# Antibody Fv designs against an Acinetobacter restriction endonuclease

The target is a restriction endonuclease from an unclassified Acinetobacter, possibly a single domain of it.

Target sequence: MNTSLIEVKDQFEVKYAVIGTFNTSQHASNLSQINIKFITVDNENIRPSFDLNFHSLNTGKIYQLI

Starting Fv, numbered sequentially along each chain: VH: EVQLVESGGGLVQPGGSLRLSCAASGFTLSEYVMNWVRQAPGKGLEWVGFIRSESSGGTTEYSTSVKGRFTISRDNSKNTLYLQMNSLRAEDTAVYYCARLGATEPGGFWGQGTLVTVSS VL: DIQMTQSPSSLSASVGDRVTITCRASSSVNYLHWYQQKPGKAPKLLIYDASHLQSGVPSRFSGSGSGTDYTLTISSLQPEDFATYYCQQNNISSRTFGQGTKLEIK

The predicted pose of the binder on its target:
Amino acid sequence: MNTSLIEVKDQFEVKYAVIGTFNTSQHASNLSQINIKFITVDNENIRPSFDLNFHSLNTGKIYQLI
Amino acid sequence: EVQLVESGGGLVQPGGSLRLSCAASGFTLSEYVMNWVRQAPGKGLEWVGFIRSESSGGTTEYSTSVKGRFTISRDNSKNTLYLQMNSLRAEDTAVYYCARLGATEPGGFWGQGTLVTVSS
Amino acid sequence: DIQMTQSPSSLSASVGDRVTITCRASSSVNYLHWYQQKPGKAPKLLIYDASHLQSGVPSRFSGSGSGTDYTLTISSLQPEDFATYYCQQNNISSRTFGQGTKLEIK
């Protein structure tokens, strides 16, 4: 499983460093959003929705890649 | 131990108002999306609405069946969730549950329910 | 609101039978859960995120599906499985339940 620390922001523009899990190695240099399997925030694995944002079901926060 | 305890149900006339409470223990209620779900006698579950965590802005969403009549709120100092029901109708008769419906949490957490009867 | 339609609305089956219940969403959903509710009790979570078995739930329960079409399967029906089953979707603005499937044991 390929993981990396990535930067996201919530719907209020607050920035966070979160763990991203990717379908491919991060050093493969393809950073398209379709390579992100999920982000992990407070033990919640959050998959991207159709808009490529990450919607926490536990809290209601919406994370967007920066 | 997570517990949710609803109260405030009872008999009310059509057009009346009632406020339900849900006391939470074992967790900080304002950190989670909290839901109201109802079930009319002999019928299925119907989601009523939710309130988002404080850090997500504490915004609310409602089903179309109650929007404009019901209001969800919380009092963080009492760790308590509320449902204010106005302009009540016979079809609002149901057992009302408060619930934490997380995607990855063990068990999901539901209260025991409180009965609201709307009748002349 | 996303509509969740379960099939069948009710069924009768015998102990040992394989039972399948389906849930169709009016549009694609990210998260789909299955609940069991016995008379007089609050619902219990069985399956989360389509296929993950909740802790303490017997392995005869399983779930599958994606997008708009989901199934709950009981591989060998037991007497304690008499209940009503609900699918439920989570999205950013709602938590919609299916209308329920009542399972009766012959």
């Amino acid at each position: 499983m390929n993981t990396s620390l990535i930067e996201v922001k919530d719907q209020f523009e607050v920035k966070y460093a979160v763990i991203g899990t990717f379908n491919t190695s991060q050093h493969a240099s393809n950073l398209s959003q379709i390579n992100i399997k999920f982000i992990t925030v407070d033990n919640e694995n959050i998959r991207p929705s159709f808009d490529l944002n990450f919607h926490s079901l536990n809290t209601g926060k919406i994370y967007q890649l920066i | 131990e997570v517990q949710l305890v609803e109260s405030g149900g009872g008999l009310v006339q059509p057009g009346g108002s009632l406020r339900l409470s849900c006391a939470a223990s074992g967790f900080t209620l304002s950190e989670y999306v909290m839901n109201w779900v109802r079930q009319a006698p002999g019928k299925g579950l119907e989601w009523v609405g939710f309130i988002r965590s404080e850090s997500s802005g504490g915004t609310t969403e409602y089903s179309t069946s109650v929007k404009g009549r019901f209001t969800i709120s919380r009092d963080n100092s009492k760790n308590t969730l509320y449902l204010q029901m106005n302009s009540l109708r016979a079809e609002d008769t149901a057992v009302y549950y408060c619930a934490r419906l997380g995607a990855t949490e063990p068990g999901g957490f539901w209260g025991q329910g409180t009965l609201v009867t709307v009748s002349s | 609101d996303i509509q969740m339609t379960q099939s069948p609305s009710s069924l009768s089956a015998s102990v040992g039978d394989r039972v399948t219940i389906t849930c169709r969403a009016s549009s694609s959903v990210n998260y789909l859960h299955w609940y069991q509710q016995k008379p007089g009790k609050a619902p219990k979570l069985l399956i989360y995120d389509a296929s993950h078995l909740q802790s303490g739930v017997p392995s005869r329960f399983s779930g599958s599906g994606s997008g708009t079409d989901y199934t709950l399967t009981i591989s060998s029906l037991q007497p304690e499985d008499f209940a009503t089953y609900y699918c439920q979707q989570n999205n950013i603005s709602s938590r919609t339940f299916g209308q329920g499937t009542k399972l009766e044991i012959k």

All structures and binding effects described here are inferred by computation, not observed in experiments.

## Round 1: light Y31F

Light Y31, in CDR-L1, hydrogen-bonds to the backbone of target R47 and packs against R47 and L57. With the swap to phenylalanine, predicted affinity falls. The variant has no reliable pose. It keeps the ring and lacks only the hydroxyl, which suggests that the hydrogen bond matters.

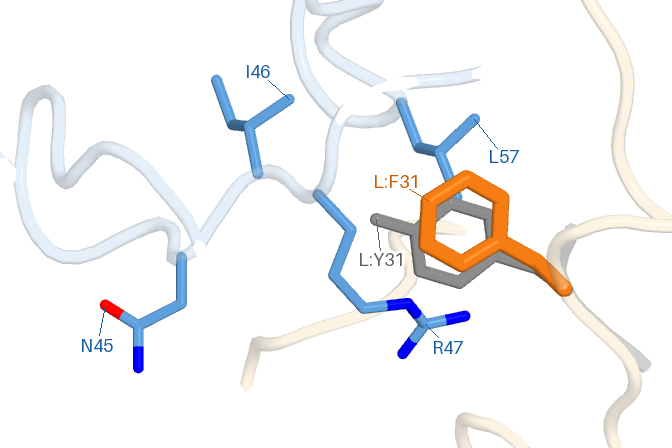
Light Y31F, with the old side chain gray, the new one orange, and target N45, I46, R47 and L57 blue. Here and below, any dashes link polar atoms that lie close in one sampled model; the text goes by what most predictions agree on, which may be fewer bonds.

## Round 2: light D49W

Light D49, in CDR-L2, forms a salt bridge with target R47. It becomes tryptophan, and the computed outcome is little change in binding. The Fv adopts a different pose, with W49 against target H55 and L57. This new packing may offset the lost charge pair, so the result does not show that the original pose can spare it. The parent, the best design so far, remains the starting Fv.

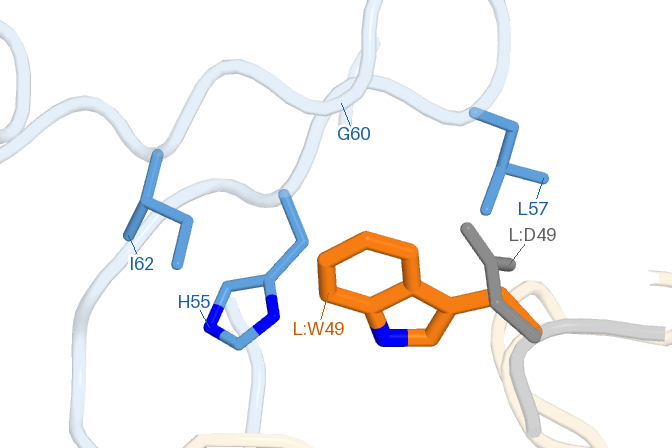
Light D49W near target H55, L57, G60 and I62, with the old binder laid onto the new pose.

## Round 3: heavy A103N

Heavy A103, in CDR-H3, rests against target L57. The bottom line on asparagine here is improved predicted binding. N103 keeps the L57 contact and adds a hydrogen bond from its own backbone to target N58. Since alanine has the same backbone atoms, the new side chain may help by settling the loop into a better position. A103N joins the parent.

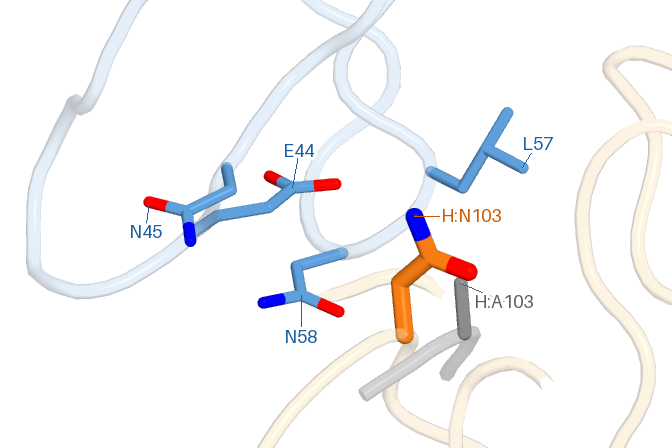
Heavy A103N with target E44, N45, L57 and N58.

## Round 4: heavy R52A

In the new parent, heavy R52 of CDR-H2 only grazes target T59 and G60. When it is cut back to alanine, modelled affinity holds about steady. A52 grazes the same pair, while heavy S56 loses its hydrogen bond to the target G60 backbone. Neither that bond nor the arginine seems to contribute much. The swap is not kept.

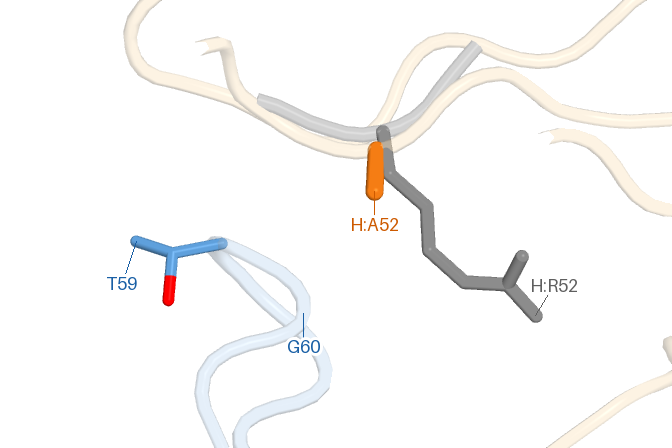
Heavy R52A beside target T59 and G60.

## Round 5: light D49N

Light D49, the salt-bridge partner of target R47, is changed to asparagine. The expected result is a decline in binding, and the model cannot place the Fv with confidence. Asparagine is nearly the same size but neutral, so the likely cause is the lost charge, with nothing like tryptophan's alternative packing to compensate.

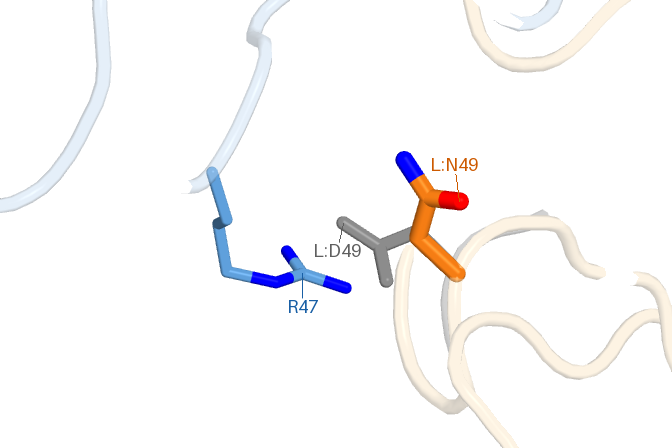
Light D49N near target R47, with the variant laid onto the parent's pose.

## Round 6: heavy G102N/light D49Q

Heavy G102, in CDR-H3, brushes target N58, and light D49 pairs with target R47. Together, the two swaps give poorer predicted binding. The pose shifts, N102 packs against N58, and Q49 finds no stable partner. Losing the salt bridge fits the D49N result, but the two effects cannot be separated.

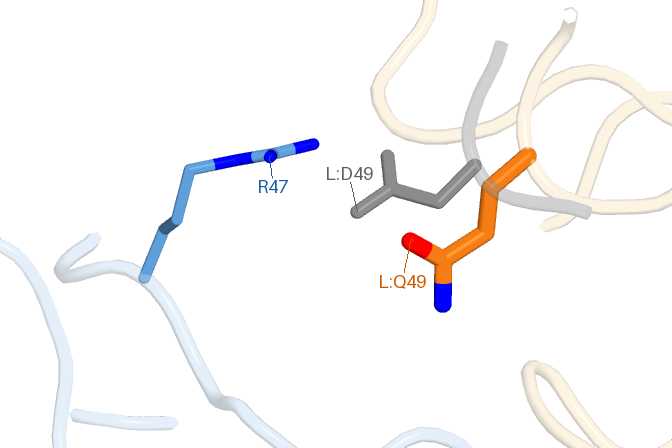
Light D49Q with target R47.

## Round 7: light Y31F/I92V

Light Y31 holds target R47 and L57, while light I92, in CDR-L3, lies against target H55 and L57. With both side chains trimmed, computed affinity drops and no dependable pose emerges. Y31F alone behaves this way on the starting design, so little can be concluded about valine at 92.

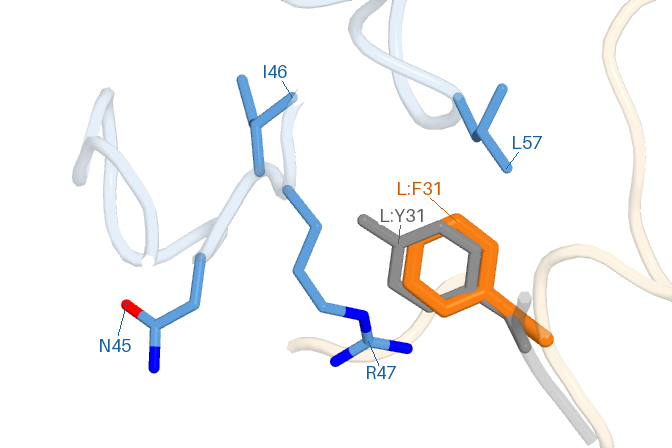
Light Y31F near target N45, I46, R47 and L57, with the variant laid onto the parent's pose.

## Round 8: light Y31W

Tryptophan replaces light Y31, which packs against target R47 and L57 and bonds to the R47 backbone. The predicted outcome is a steep decline in binding. No pose is trustworthy enough to read contacts from. The indole can donate a hydrogen bond, but its bulk and geometry probably keep it from standing in for the phenol.

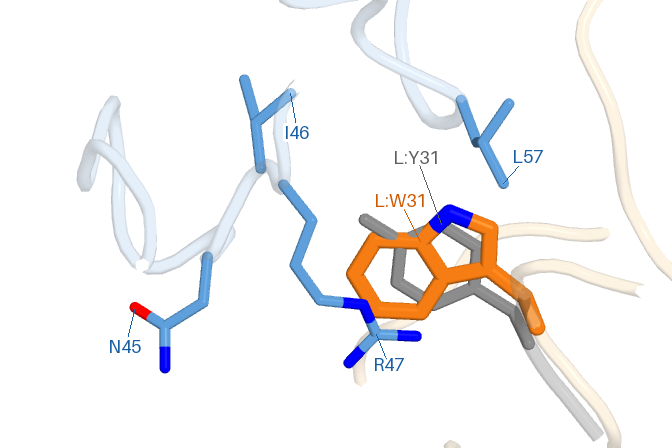
Light Y31W with target N45, I46, R47 and L57.

## Round 9: light Y31L

This swap puts leucine in place of the light Y31 ring that contacts target R47 and L57. On balance, modelled binding is much poorer, and the pose is uncertain. Leucine has neither a flat aromatic face nor a hydroxyl, so hydrophobicity alone appears insufficient here.

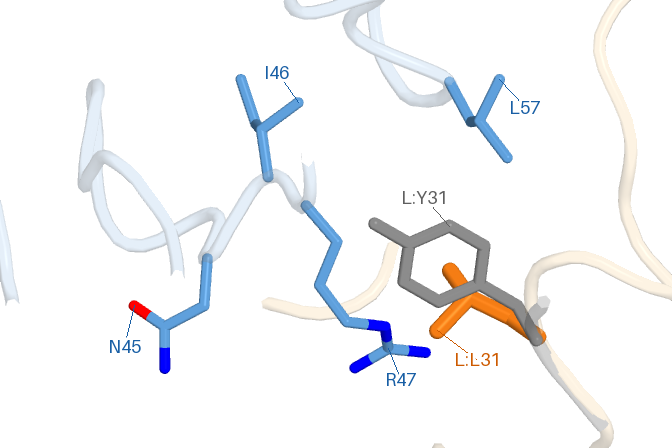
Light Y31L near target N45, I46, R47 and L57, with the variant laid onto the parent's pose.

## Round 10: light Y31G

Glycine removes the whole light Y31 side chain that meets target R47 and L57. Predicted affinity falls sharply, and the Fv has no well-defined placement. The loss exceeds that for phenylalanine, which suggests that the ring contributes as well as the hydroxyl. Glycine may also loosen CDR-L1.

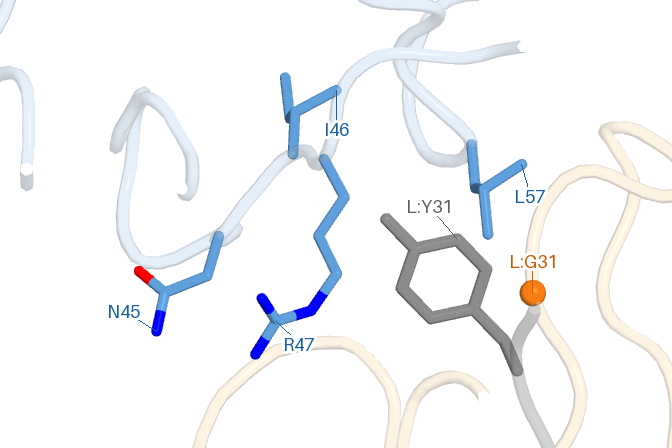
Light Y31G with target N45, I46, R47 and L57.

## Round 11: heavy S56A/light N91S

Heavy S56, in CDR-H2, hydrogen-bonds to the backbone of target T59, G60 and K61 and sits against G60. Light N91, in CDR-L3, makes only glancing contact with target L57. Changing both brings an improvement in computed binding.

A56 gives up the hydrogen bonds and packs against G60 and K61, and heavy R52 now rests on G60. S91 stays marginal to L57. A close nonpolar fit may suit the start of this target strand, since buried polar groups must pay for shedding water, but neither swap is tested alone. Both enter the parent.

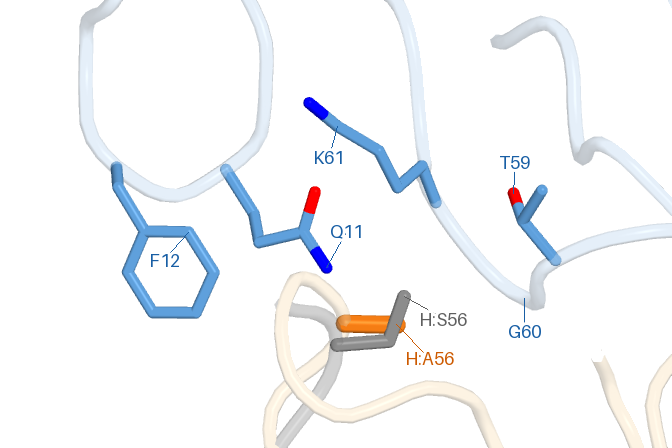
Heavy S56A with target Q11, F12, T59, G60 and K61.

## Round 12: heavy G102Y

Heavy G102 has only slight contact with target N58. For tyrosine in its place, the verdict is far poorer predicted binding. Y102 makes no lasting contact with the target, and neighboring heavy N103 loses its backbone hydrogen bond to N58. The bulky residue probably disturbs a CDR-H3 conformation that glycine permits.

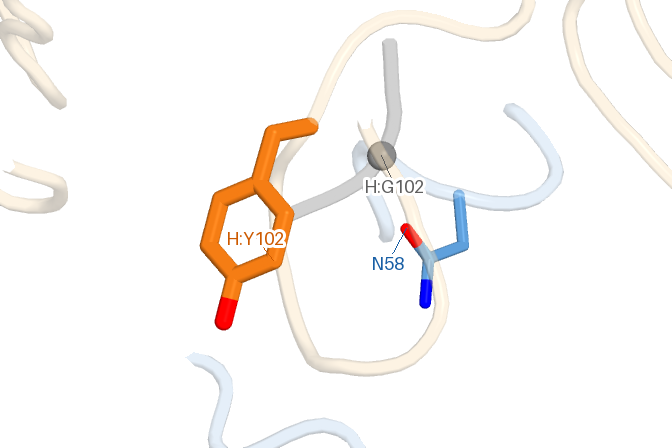
Heavy G102Y beside target N58.

## Round 13: heavy V33Q/A56N

Heavy V33, in CDR-H1, shares a backbone-to-backbone hydrogen bond with target N58 and packs against N58 and T59. Heavy A56 lies against target G60 and K61. With amides at both positions, expected affinity falls a long way and no credible pose is found. Larger polar groups may crowd this close approach to the target backbone, though either swap could be responsible.

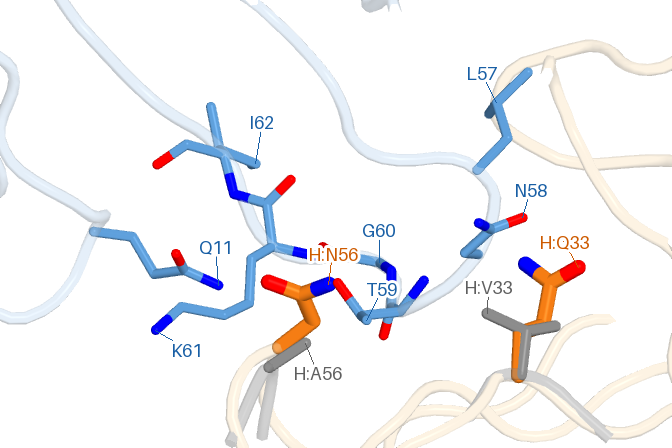
Heavy V33Q/A56N near target N58, T59, G60 and K61, with the variant laid onto the parent's pose.

## Round 14: light Y31W

Light Y31 still packs against target R47 and L57 and bonds to the R47 backbone. Tryptophan is now tried on the parent that carries heavy S56A and light N91S, and the modelled outcome is a large decline in binding.

This time the contacts can be read. W31 packs against target I46, R47 and L57 but makes no hydrogen bond to R47. Heavy V33 also loses its packing on target N58, and light R95 its hydrogen bond to the L57 backbone. The larger ring seems to gain local contact at the expense of the surrounding fit.

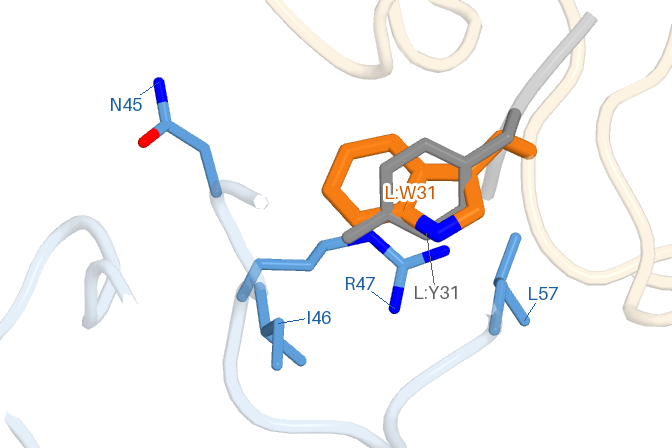
Light Y31W on the updated parent, with target N45, I46, R47 and L57.

## Round 15: light N90L

Light N90, in CDR-L3, packs against target L57. The bottom line on leucine is greatly improved predicted binding. L90 keeps that contact, and light R95 now packs against L57 too. Heavy N103 gains packing on target E44 and a hydrogen bond to the N45 backbone. Replacing an amide with a similarly sized hydrocarbon plausibly gives L57 a better partner and lets the nearby loops seat more closely. N90L is kept.

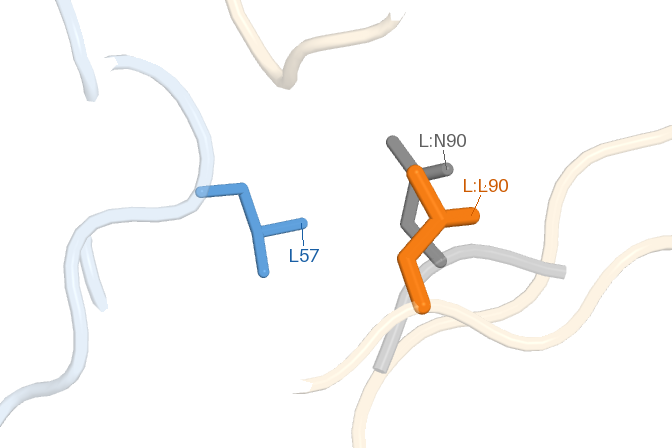
Light N90L with target L57.

## The final design

The best design carries heavy S56A/A103N and light N90L/N91S. It has a confidently modelled interface and is predicted to bind far better than the starting Fv.

Final sequence: VH: EVQLVESGGGLVQPGGSLRLSCAASGFTLSEYVMNWVRQAPGKGLEWVGFIRSESAGGTTEYSTSVKGRFTISRDNSKNTLYLQMNSLRAEDTAVYYCARLGNTEPGGFWGQGTLVTVSS VL: DIQMTQSPSSLSASVGDRVTITCRASSSVNYLHWYQQKPGKAPKLLIYDASHLQSGVPSRFSGSGSGTDYTLTISSLQPEDFATYYCQQLSISSRTFGQGTKLEIK

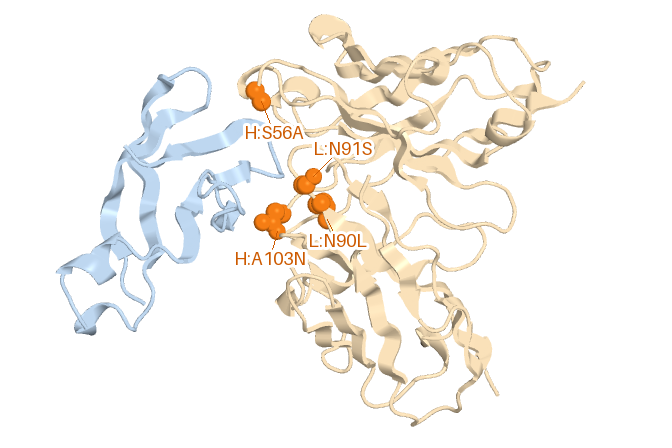
The final complex, with the target pale blue, the binder pale orange, and side chains that differ from the start as orange spheres.

## What the predictions favor for this target

Target L57 is the hydrophobic center of the site, surrounded by light Y31, L90 and R95 and heavy N103. The predictions favor leucine over asparagine at light 90, the largest gain from any swap. Nearby, light I92 covers target H55, G60 and I62.

At target R47, they favor tyrosine at light 31, supplying both a ring and a hydrogen bond, and aspartate at light 49 for the salt bridge. Light N30 adds further hydrogen bonds to R47.

Along target N58 to K61, the models favor a close backbone approach, with heavy V33 and S53 bonding to the main chain. Heavy 56 accepts a small nonpolar residue, although alanine's advantage appears only alongside light N91S. Heavy 52 tolerates losing its arginine. In CDR-H3, asparagine at heavy 103 links target N58 with E44 and N45, and heavy T104 also bonds to N58.

The predictions argue against phenylalanine, tryptophan, leucine or glycine at light 31, a neutral amide at light 49, bulk in place of heavy G102, and amides at heavy 33 and 56 together.